Notes on a two-helix minibinder for a fungal SMP domain-containing protein

The target is an SMP domain-containing protein from Hypocreomycetidae, and the binder is a 70-residue minibinder. The chemical problem is a mixed surface: greasy patches and charged side chains sit close together, and flexible loops border them, so a binder has to satisfy oil and charge at once.

The target chain, numbered from its first residue, is: MERDIPQKDELQARAMEGRPITQSEASTIAANESDMTGRGPIKGGTAATAQSIHDRQQHFLEKAGDIARKPIDEITKKDAAEVQSAEEHL

The starting binder, numbered the same way, is: EEEEEEEEEEEEEEGDDTAVIRAILRRIISYLNAMARYLIASGGSADEIRYIQNITLLLRVKVRRLARRR

Structure prediction before any mutation:
């Protein structure tokens, strides 16, 4: 309906494809949602979803970076699984 | 429960753990490549693109080394 508020399913599909949702984009969605309601963003709405995905993508990048910098002998199956879990929660 | 009951020595030293780690790293690399491609195509931050590509390179080296450990 709204021009600048995508649906949550669209955001999830984008995240699964590896397409980043930037902090700027998440903030824009939140501002548009607040303008539409005349109040703060909707709890559990699209803005909350966009912010959550952005945070999880940043968490994934942080964990991927941590592993990328570890000596190969220090990487455990648990370490790899942690990053994989972060990806799967996108 | 104790570790011996679960038989969970920290790795059991199986080559399967290496293969599992390698497989997971390859999936991470695939996701990072997709992020970089999207940012490049959309004119995203050069610094962010470079950071992602550097991580990807480091992970590719690790995947290659794991394949050689047998």
């Amino acid at each position: 309906m709204e021009r600048d508020i995508p649906q949550k399913d669209e955001l999830q599909a984008r995240a699964m494809e590896g397409r980043p949702i930037t902090q700027s984009e998440a903030s824009t969605i939140a501002a548009n949602e607040s303008d539409m309601t005349g109040r703060g963003p909707i709890k559990g709405g699209t803005a909350a979803t966009a912010q959550s995905i952005h945070d999880r993508q940043q968490h994934f990048l942080e964990k991927a970076g941590d592993i990328a910098r570890k000596p190969i002998d220090e990487i455990t199956k648990k370490d790899a699984a942690e990053v994989q879990s972060a990806e799967e929660h996108l | 429960e104790e570790e011996e009951e679960e038989e969970e020595e920290e790795e059991e030293e199986e080559g399967d753990d290496t293969a599992v780690i390698r497989a997971i790293l390859r999936r991470i690399i695939s996701y990072l490549n997709a992020m970089a491609r999207y940012l490049i195509a959309s004119g995203g931050s050069a610094d962010e693109i470079r950071y992602i590509q550097n991580i990807t390179l480091l992970l590719r080296v690790k995947v290659r080394r794991l394949a050689r450990r047998r």

On the target, F60, L61, A64, I67 and A68 offer a nonpolar strip along a helix. K70, I72, I75 and K77 mix grease with positive charge, and G18, R19 and P20 form a loop at one edge. The binder lays two helices here. In helix 1, I21 and I24 meet the target around A80, Y31 reaches A15, Q57 and F60, and M35, Y38 and L39 meet the loop. In helix 2, I55, L58 and L59 lie along A64 to A68, while K62 hydrogen-bonds to the backbone of A68 and K70.

All structures and binding outcomes here are computer predictions; nothing has been measured. Each candidate is made from the best design so far, and its mutations are kept only if it is predicted to do better.

The first candidate carries L32I, M35T and I55H. Relative to the best design so far, the set is predicted not to alter association with the target, so the start stands. In helix 1, I32 touches the target's L61 where L32 touched F60. T35 gives up M35's contacts with F60 and L61 but keeps P20, and its side chain hydrogen-bonds to the backbone of G18. In helix 2, H55 keeps G65, trades A64 for A68 and hydrogen-bonds to the target's R69. The new polar contacts may offset the lost greasy ones.

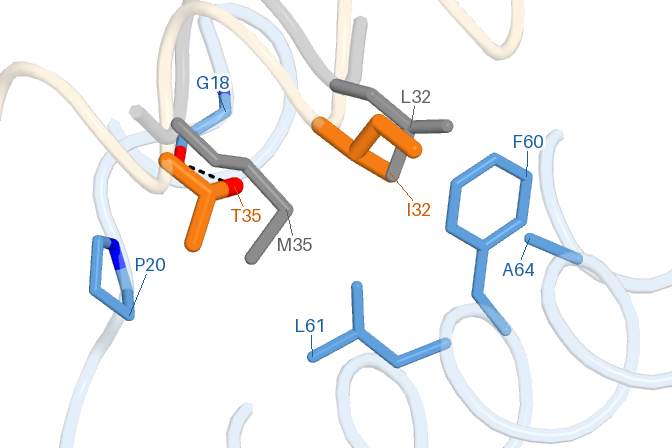
Close-up of M35T and L32I near target residues G18, P20, F60, L61 and A64, with the old side chains gray, the new ones orange and the target's residues blue. Throughout, dashed lines are the polar contacts of just the one model drawn; the text follows the consensus of the predictions, so the two can differ.

The next candidate is Y51W, in helix 2. It appears to have no effect on predicted binding, and Y51 stays. The tyrosine only grazes the target's L61, G65 and R69, whereas the tryptophan rests on L61 and E62. Both are large aromatics, which may be why the exchange matters little.

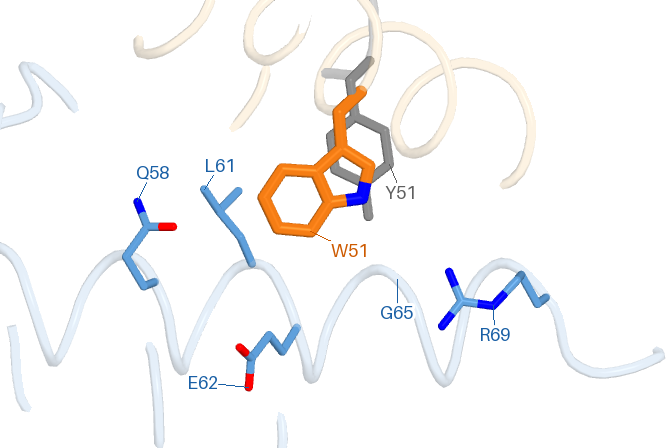
Close-up of Y51W with target residues Q58, L61, E62, G65 and R69.

Next come L25F, I55K and K62A together. This variant should bind the target far less tightly than the best design so far, by prediction, and all three are dropped. In the parent, L25 grazes the target's I67, I55 sits on A64 and G65, and K62 holds the backbone of A68 and K70. The mutant's placement is too uncertain to give trustworthy contacts. Charge at 55 and the loss of K62's polar reach are both plausible causes, but the set cannot separate them.

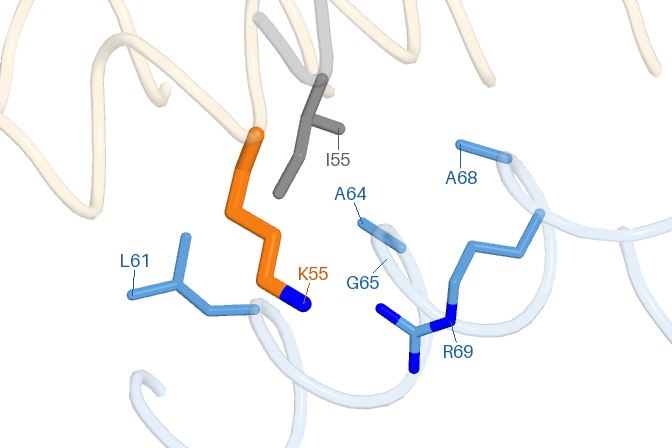
Close-up of I55K with target residues L61, A64, G65, A68 and R69.

V20Q, I21T and L25Y follow, all on helix 1. Note: the set is expected to weaken the complex with the target, and it is not kept. I21 lies against the target's I75, T76, K77 and A80; T21 only grazes A80. Q20 loses most of V20's contact with K77. Y25 gains I67 and I75, and Y31 gains A15, yet the total still falls. The smaller, more polar threonine probably fills the greasy site poorly, though three mutations share the result.

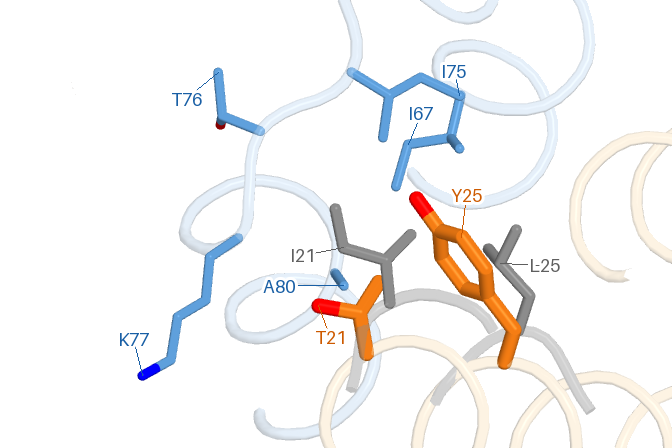
Close-up of I21T and L25Y with target residues I67, I75, T76, K77 and A80.

Here V61I is examined, in helix 2. Predicted binding to the target is unaffected by it, and V61 remains. Neither side chain makes a steady contact with the target, so one more carbon there has little to act on.

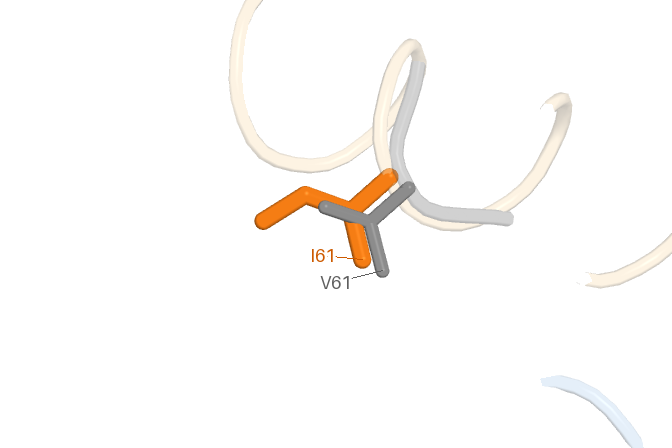
Close-up of V61I, where no target residue is close enough to be drawn.

R69Y changes the binder's loop after helix 2. By prediction the binder performs like the best design so far, and R69 is retained. The arginine grazes the target's D73 and the tyrosine grazes I72. With so little contact either way, losing the charge probably costs little in this context.

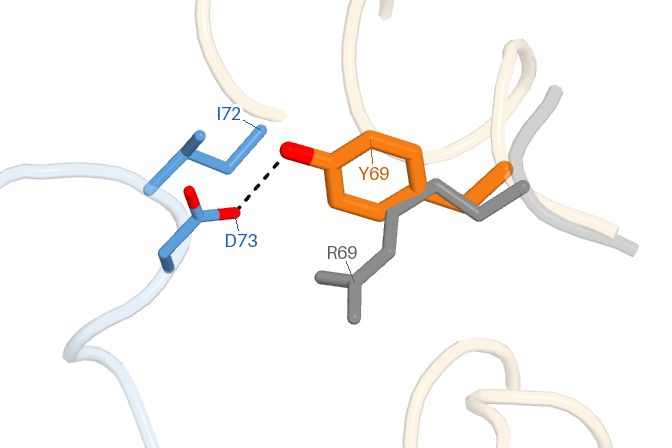
Close-up of R69Y with target residues I72 and D73.

Y38K is next, near the far end of helix 1. Relative to the best design so far, it is predicted not to alter association with the target, and Y38 stays. The tyrosine hydrogen-bonds to the target's R14 and lies on R19 and P20. The lysine keeps R19 and forms a salt bridge with E17. One polar partner replaces another, which may balance the account.

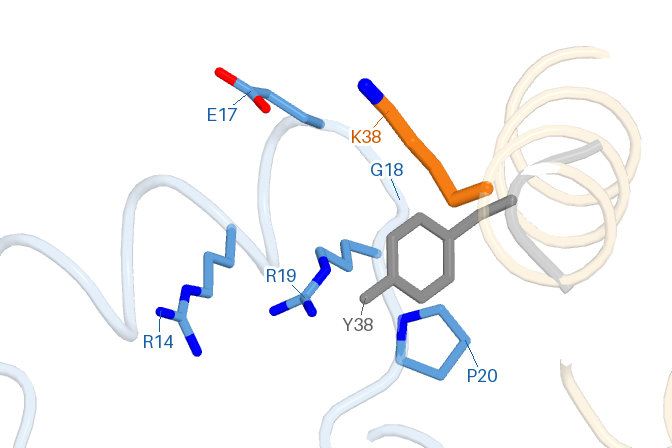
Close-up of Y38K with target residues R14, E17, G18, R19 and P20.

The next candidate joins R27I and Y31L in helix 1 with I52L in helix 2. The set appears to impair predicted binding to the target, and none of it is kept. Y31 hydrogen-bonds to the backbone of A15 and to Q57, and it touches G18, F60, E87 and L90. L31 retains only F60 and E87. I27 still grazes Q84 but not E87, while L52 gains L61. Leucine cannot replace tyrosine's hydrogen bonds, a likely part of the loss, but the three are not tested apart.

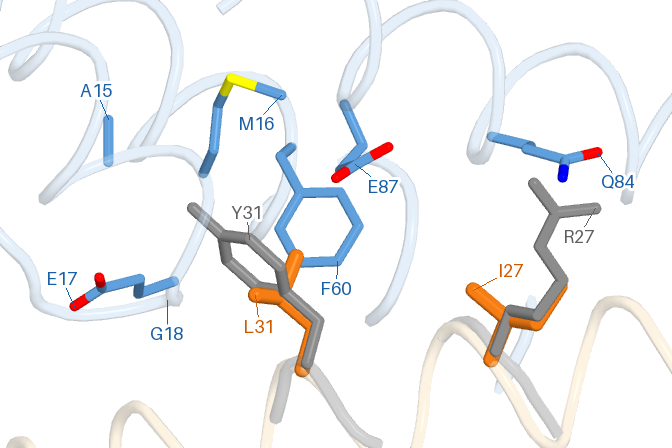
Close-up of Y31L and R27I with target residues A15, M16, E17, G18, F60, Q84 and E87.

D17E, Y38L and Y51M come together next. This variant should bind the target as well as the best design so far, by prediction, so the parent stands. E17 still lies on K77 but lacks D17's salt bridge. L38 drops the R14 hydrogen bond and P20, keeps R19 and adds G18. M51 grazes L61 alone. The contacts do not show why these losses cost nothing; compensation within the set is possible.

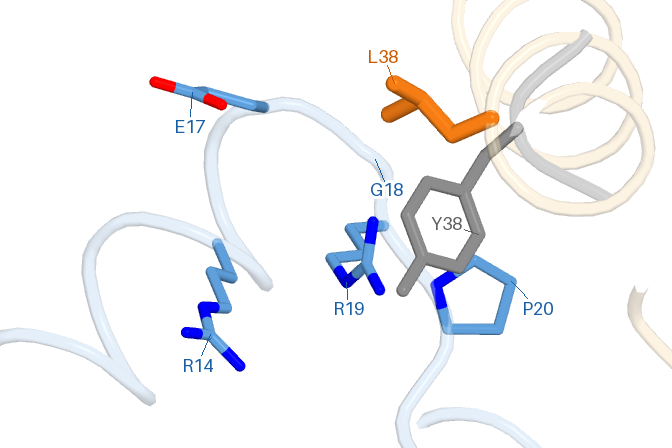
Close-up of Y38L with target residues R14, E17, G18, R19 and P20.

M35S is tried alone in helix 1. Note: it is expected to leave the complex with the target unchanged, and M35 is kept. The methionine covers the target's G18, P20, F60 and L61. The serine keeps G18 and P20, and its side chain hydrogen-bonds to the backbone of G18. As with M35T, a small hydroxyl side chain may recover in polarity what it gives up in grease.

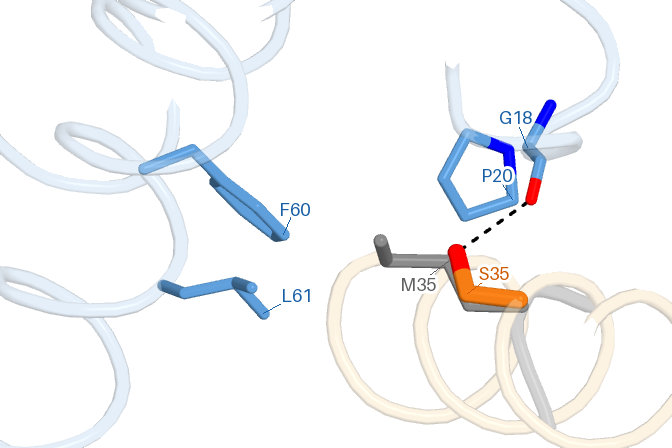
Close-up of M35S with target residues G18, P20, F60 and L61.

Here R69W is examined, again in the binder's final loop. Predicted binding to the target is unaffected by it, and R69 stays. The arginine only grazes D73, and the tryptophan finds no steady contact. Like R69Y, this suggests that the side chain carries little weight in this parent.

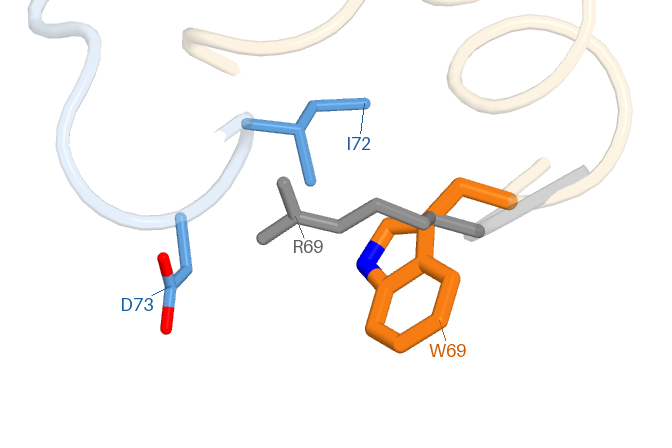
Close-up of R69W with target residues I72 and D73.

I21V and A34I in helix 1 are now combined with L58E in helix 2. By prediction the binder performs like the best design so far, and the three are set aside. V21 keeps K77 and A80 but loses I75 and T76. I34 rests on E17 and G18, which A34 only grazes. E58 still touches A68, as L58 does. Valine, unlike threonine, stays nonpolar, which may help it serve at 21.

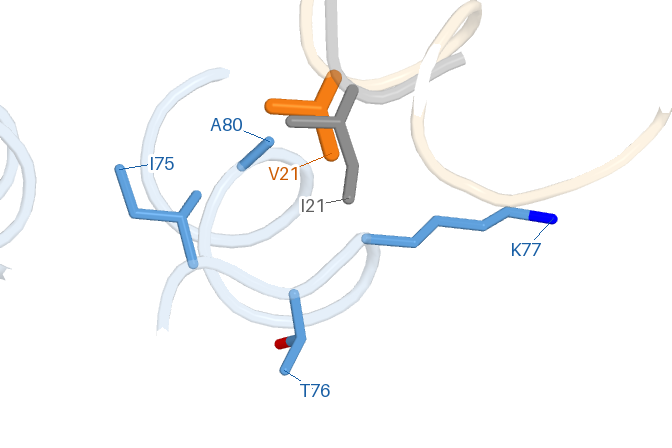
Close-up of I21V with target residues I75, T76, K77 and A80.

I28A trims a side chain in the middle of helix 1. Relative to the best design so far, it is predicted to strengthen association with the target, and it is carried forward. I28 touches the target's F60 and V83; A28 keeps only F60. Elsewhere, the binder's L25 settles on I67 while Y31 loses E87. The contact changes alone do not clearly explain the gain, though a smaller side chain may ease the fit.

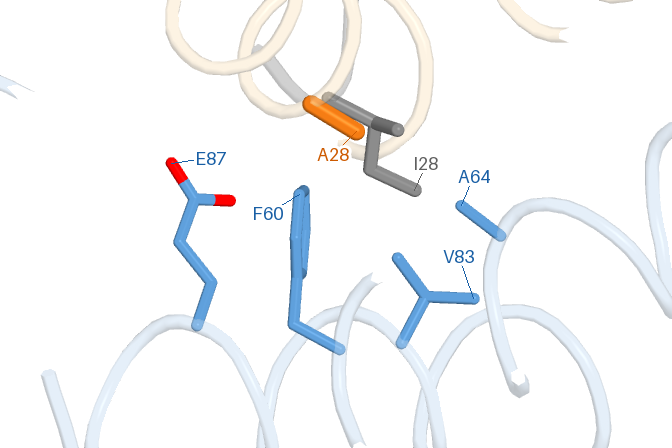
Close-up of I28A with target residues F60, A64, V83 and E87.

With A28 in place, I24M, A34D and I55V are made together. The set appears to impair predicted binding to the target, so it is dropped. M24 keeps A80 and gains A81, but loses V83 and Q84. V55 holds the same A64 and G65 as I55, and Y31 regains E87. D34, like A34, grazes E17 and G18. An acid beside the target's acidic E17 is probably unfavorable, but its share cannot be isolated.

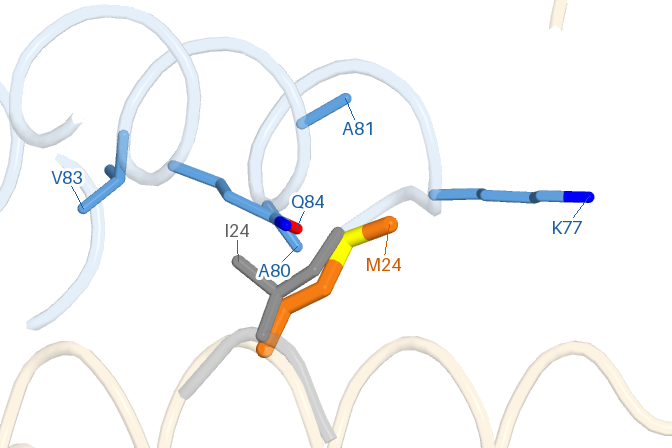
Close-up of I24M with target residues K77, A80, A81, V83 and Q84.

V20E, I21D and L39M follow on helix 1. This variant should bind the target less tightly than the best design so far, by prediction, and it is not kept. D21 forms a salt bridge with K77 but abandons I75, T76 and A80. E20 has no steady contact, and M39 stays on P20. Farther off, M35 loses its backbone hydrogen bond with G18, and Y38 loses its hydrogen bond to R14. One salt bridge probably does not repay the lost greasy contact, though the mutations act together.

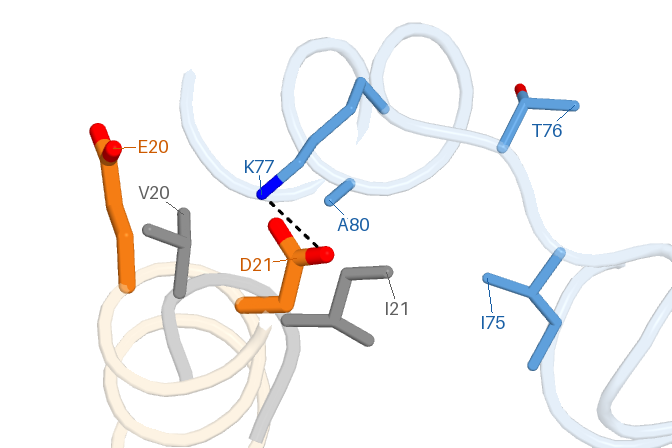
Close-up of I21D and V20E with target residues I75, T76, K77 and A80.

T18N, L32A and K62R form the next candidate. Note: the set is expected to strengthen the complex with the target, and all three are carried forward. R62 keeps K62's hydrogen bonds to the backbone of A68 and K70, and rests on A68 and I75 rather than I72 and I75. A32 only grazes F60, where L32 sat firmly, and position 18 makes no steady contact before or after. I55 gains L61. Arginine's longer, still positive side chain may help, but the credit cannot be divided.

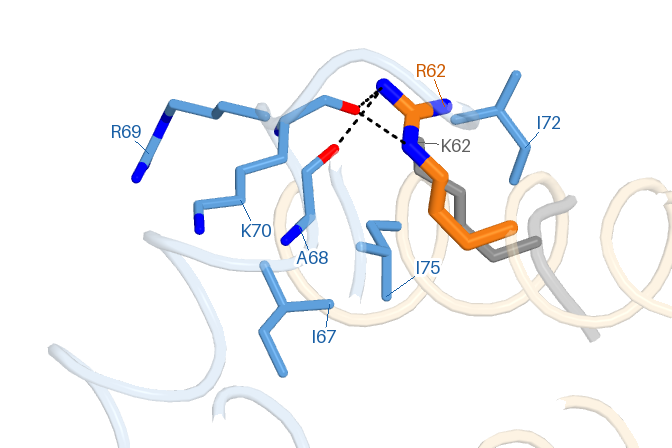
Close-up of K62R with target residues I67, A68, R69, K70, I72 and I75.

Here D17E, Y51R and L57R are examined together. Predicted binding to the target is enhanced by them, and all three are carried forward. E17 gives up D17's salt bridge with K77 but still lies on it, and its side chain hydrogen-bonds to K77's backbone. R51 keeps Y51's contact with L61 and adds a hydrogen bond to Q58, which the binder's E48 now also reaches. Position 57 makes no steady contact in either form. The added polar contacts may contribute, but no single mutation can be credited.

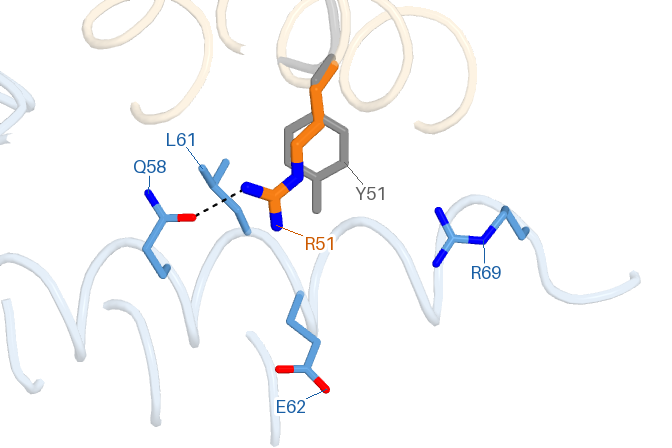
Close-up of Y51R with target residues Q58, L61, E62 and R69.

R62I tests the newly placed arginine by itself. By prediction the binder underperforms the best design so far, and R62 stays. I62 still rests on A68 and I75 but loses the hydrogen bonds to the backbone of A68 and K70. The binder's R69 also loses its hydrogen bonds to the backbone of I72 and I75. Isoleucine offers grease but no hydrogen bond, which probably explains much of the drop.

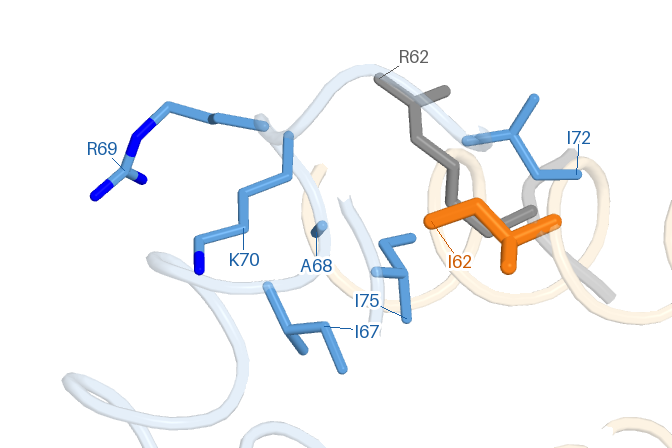
Close-up of R62I with target residues I67, A68, R69, K70, I72 and I75.

The best design overall is therefore the one carrying D17E, T18N, I28A, L32A, Y51R, L57R and K62R, and it is predicted to bind far better than the start. Its sequence is: EEEEEEEEEEEEEEGDENAVIRAILRRAISYANAMARYLIASGGSADEIRRIQNITRLLRVRVRRLARRR

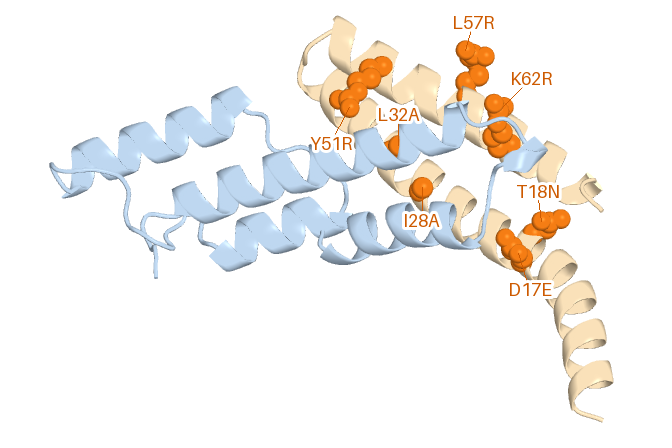
The whole final complex, with the target pale blue, the binder pale orange, and the side chains that differ from the start shown as orange spheres.

Taken together, the predictions favor a binder that keeps grease against grease and places hydrogen-bonding side chains at the edges. The clearest evidence comes from single mutations. At binder position 62, a long, positive side chain that reaches the backbone of A68 and K70 is favored; isoleucine alone is predicted to cost binding, and alanine appears in a set that fares far worse. At 28, facing F60, alanine is favored over isoleucine.

Other lessons are less certain because mutations came together. Position 21, against I75, K77 and A80, seems to want a nonpolar branched side chain: valine is tolerated, while threonine and aspartate appear only in weaker sets. Position 31 seems to want tyrosine, which joins contact with F60 to hydrogen bonds with A15 and Q57. At 55, near A64 and G65, isoleucine is the safe choice; histidine is tolerated in one set, but lysine and valine sit in losing ones. Arginine at 51 and glutamate at 17 belong to an improved set, though glutamate also appears in a neutral one.

Some positions are forgiving. Position 35 accepts serine or threonine beside G18, and 38 accepts lysine or, in company, leucine. Position 69 tolerated aromatics when its arginine made little contact, but that arginine hydrogen-bonds in the final model, so the earlier freedom may no longer hold. What the predictions advise against is giving up greasy contact at 21 for a lone charge, removing the hydrogen-bonding side chain at 62 and, more tentatively, setting an acid at 34 beside the target's E17.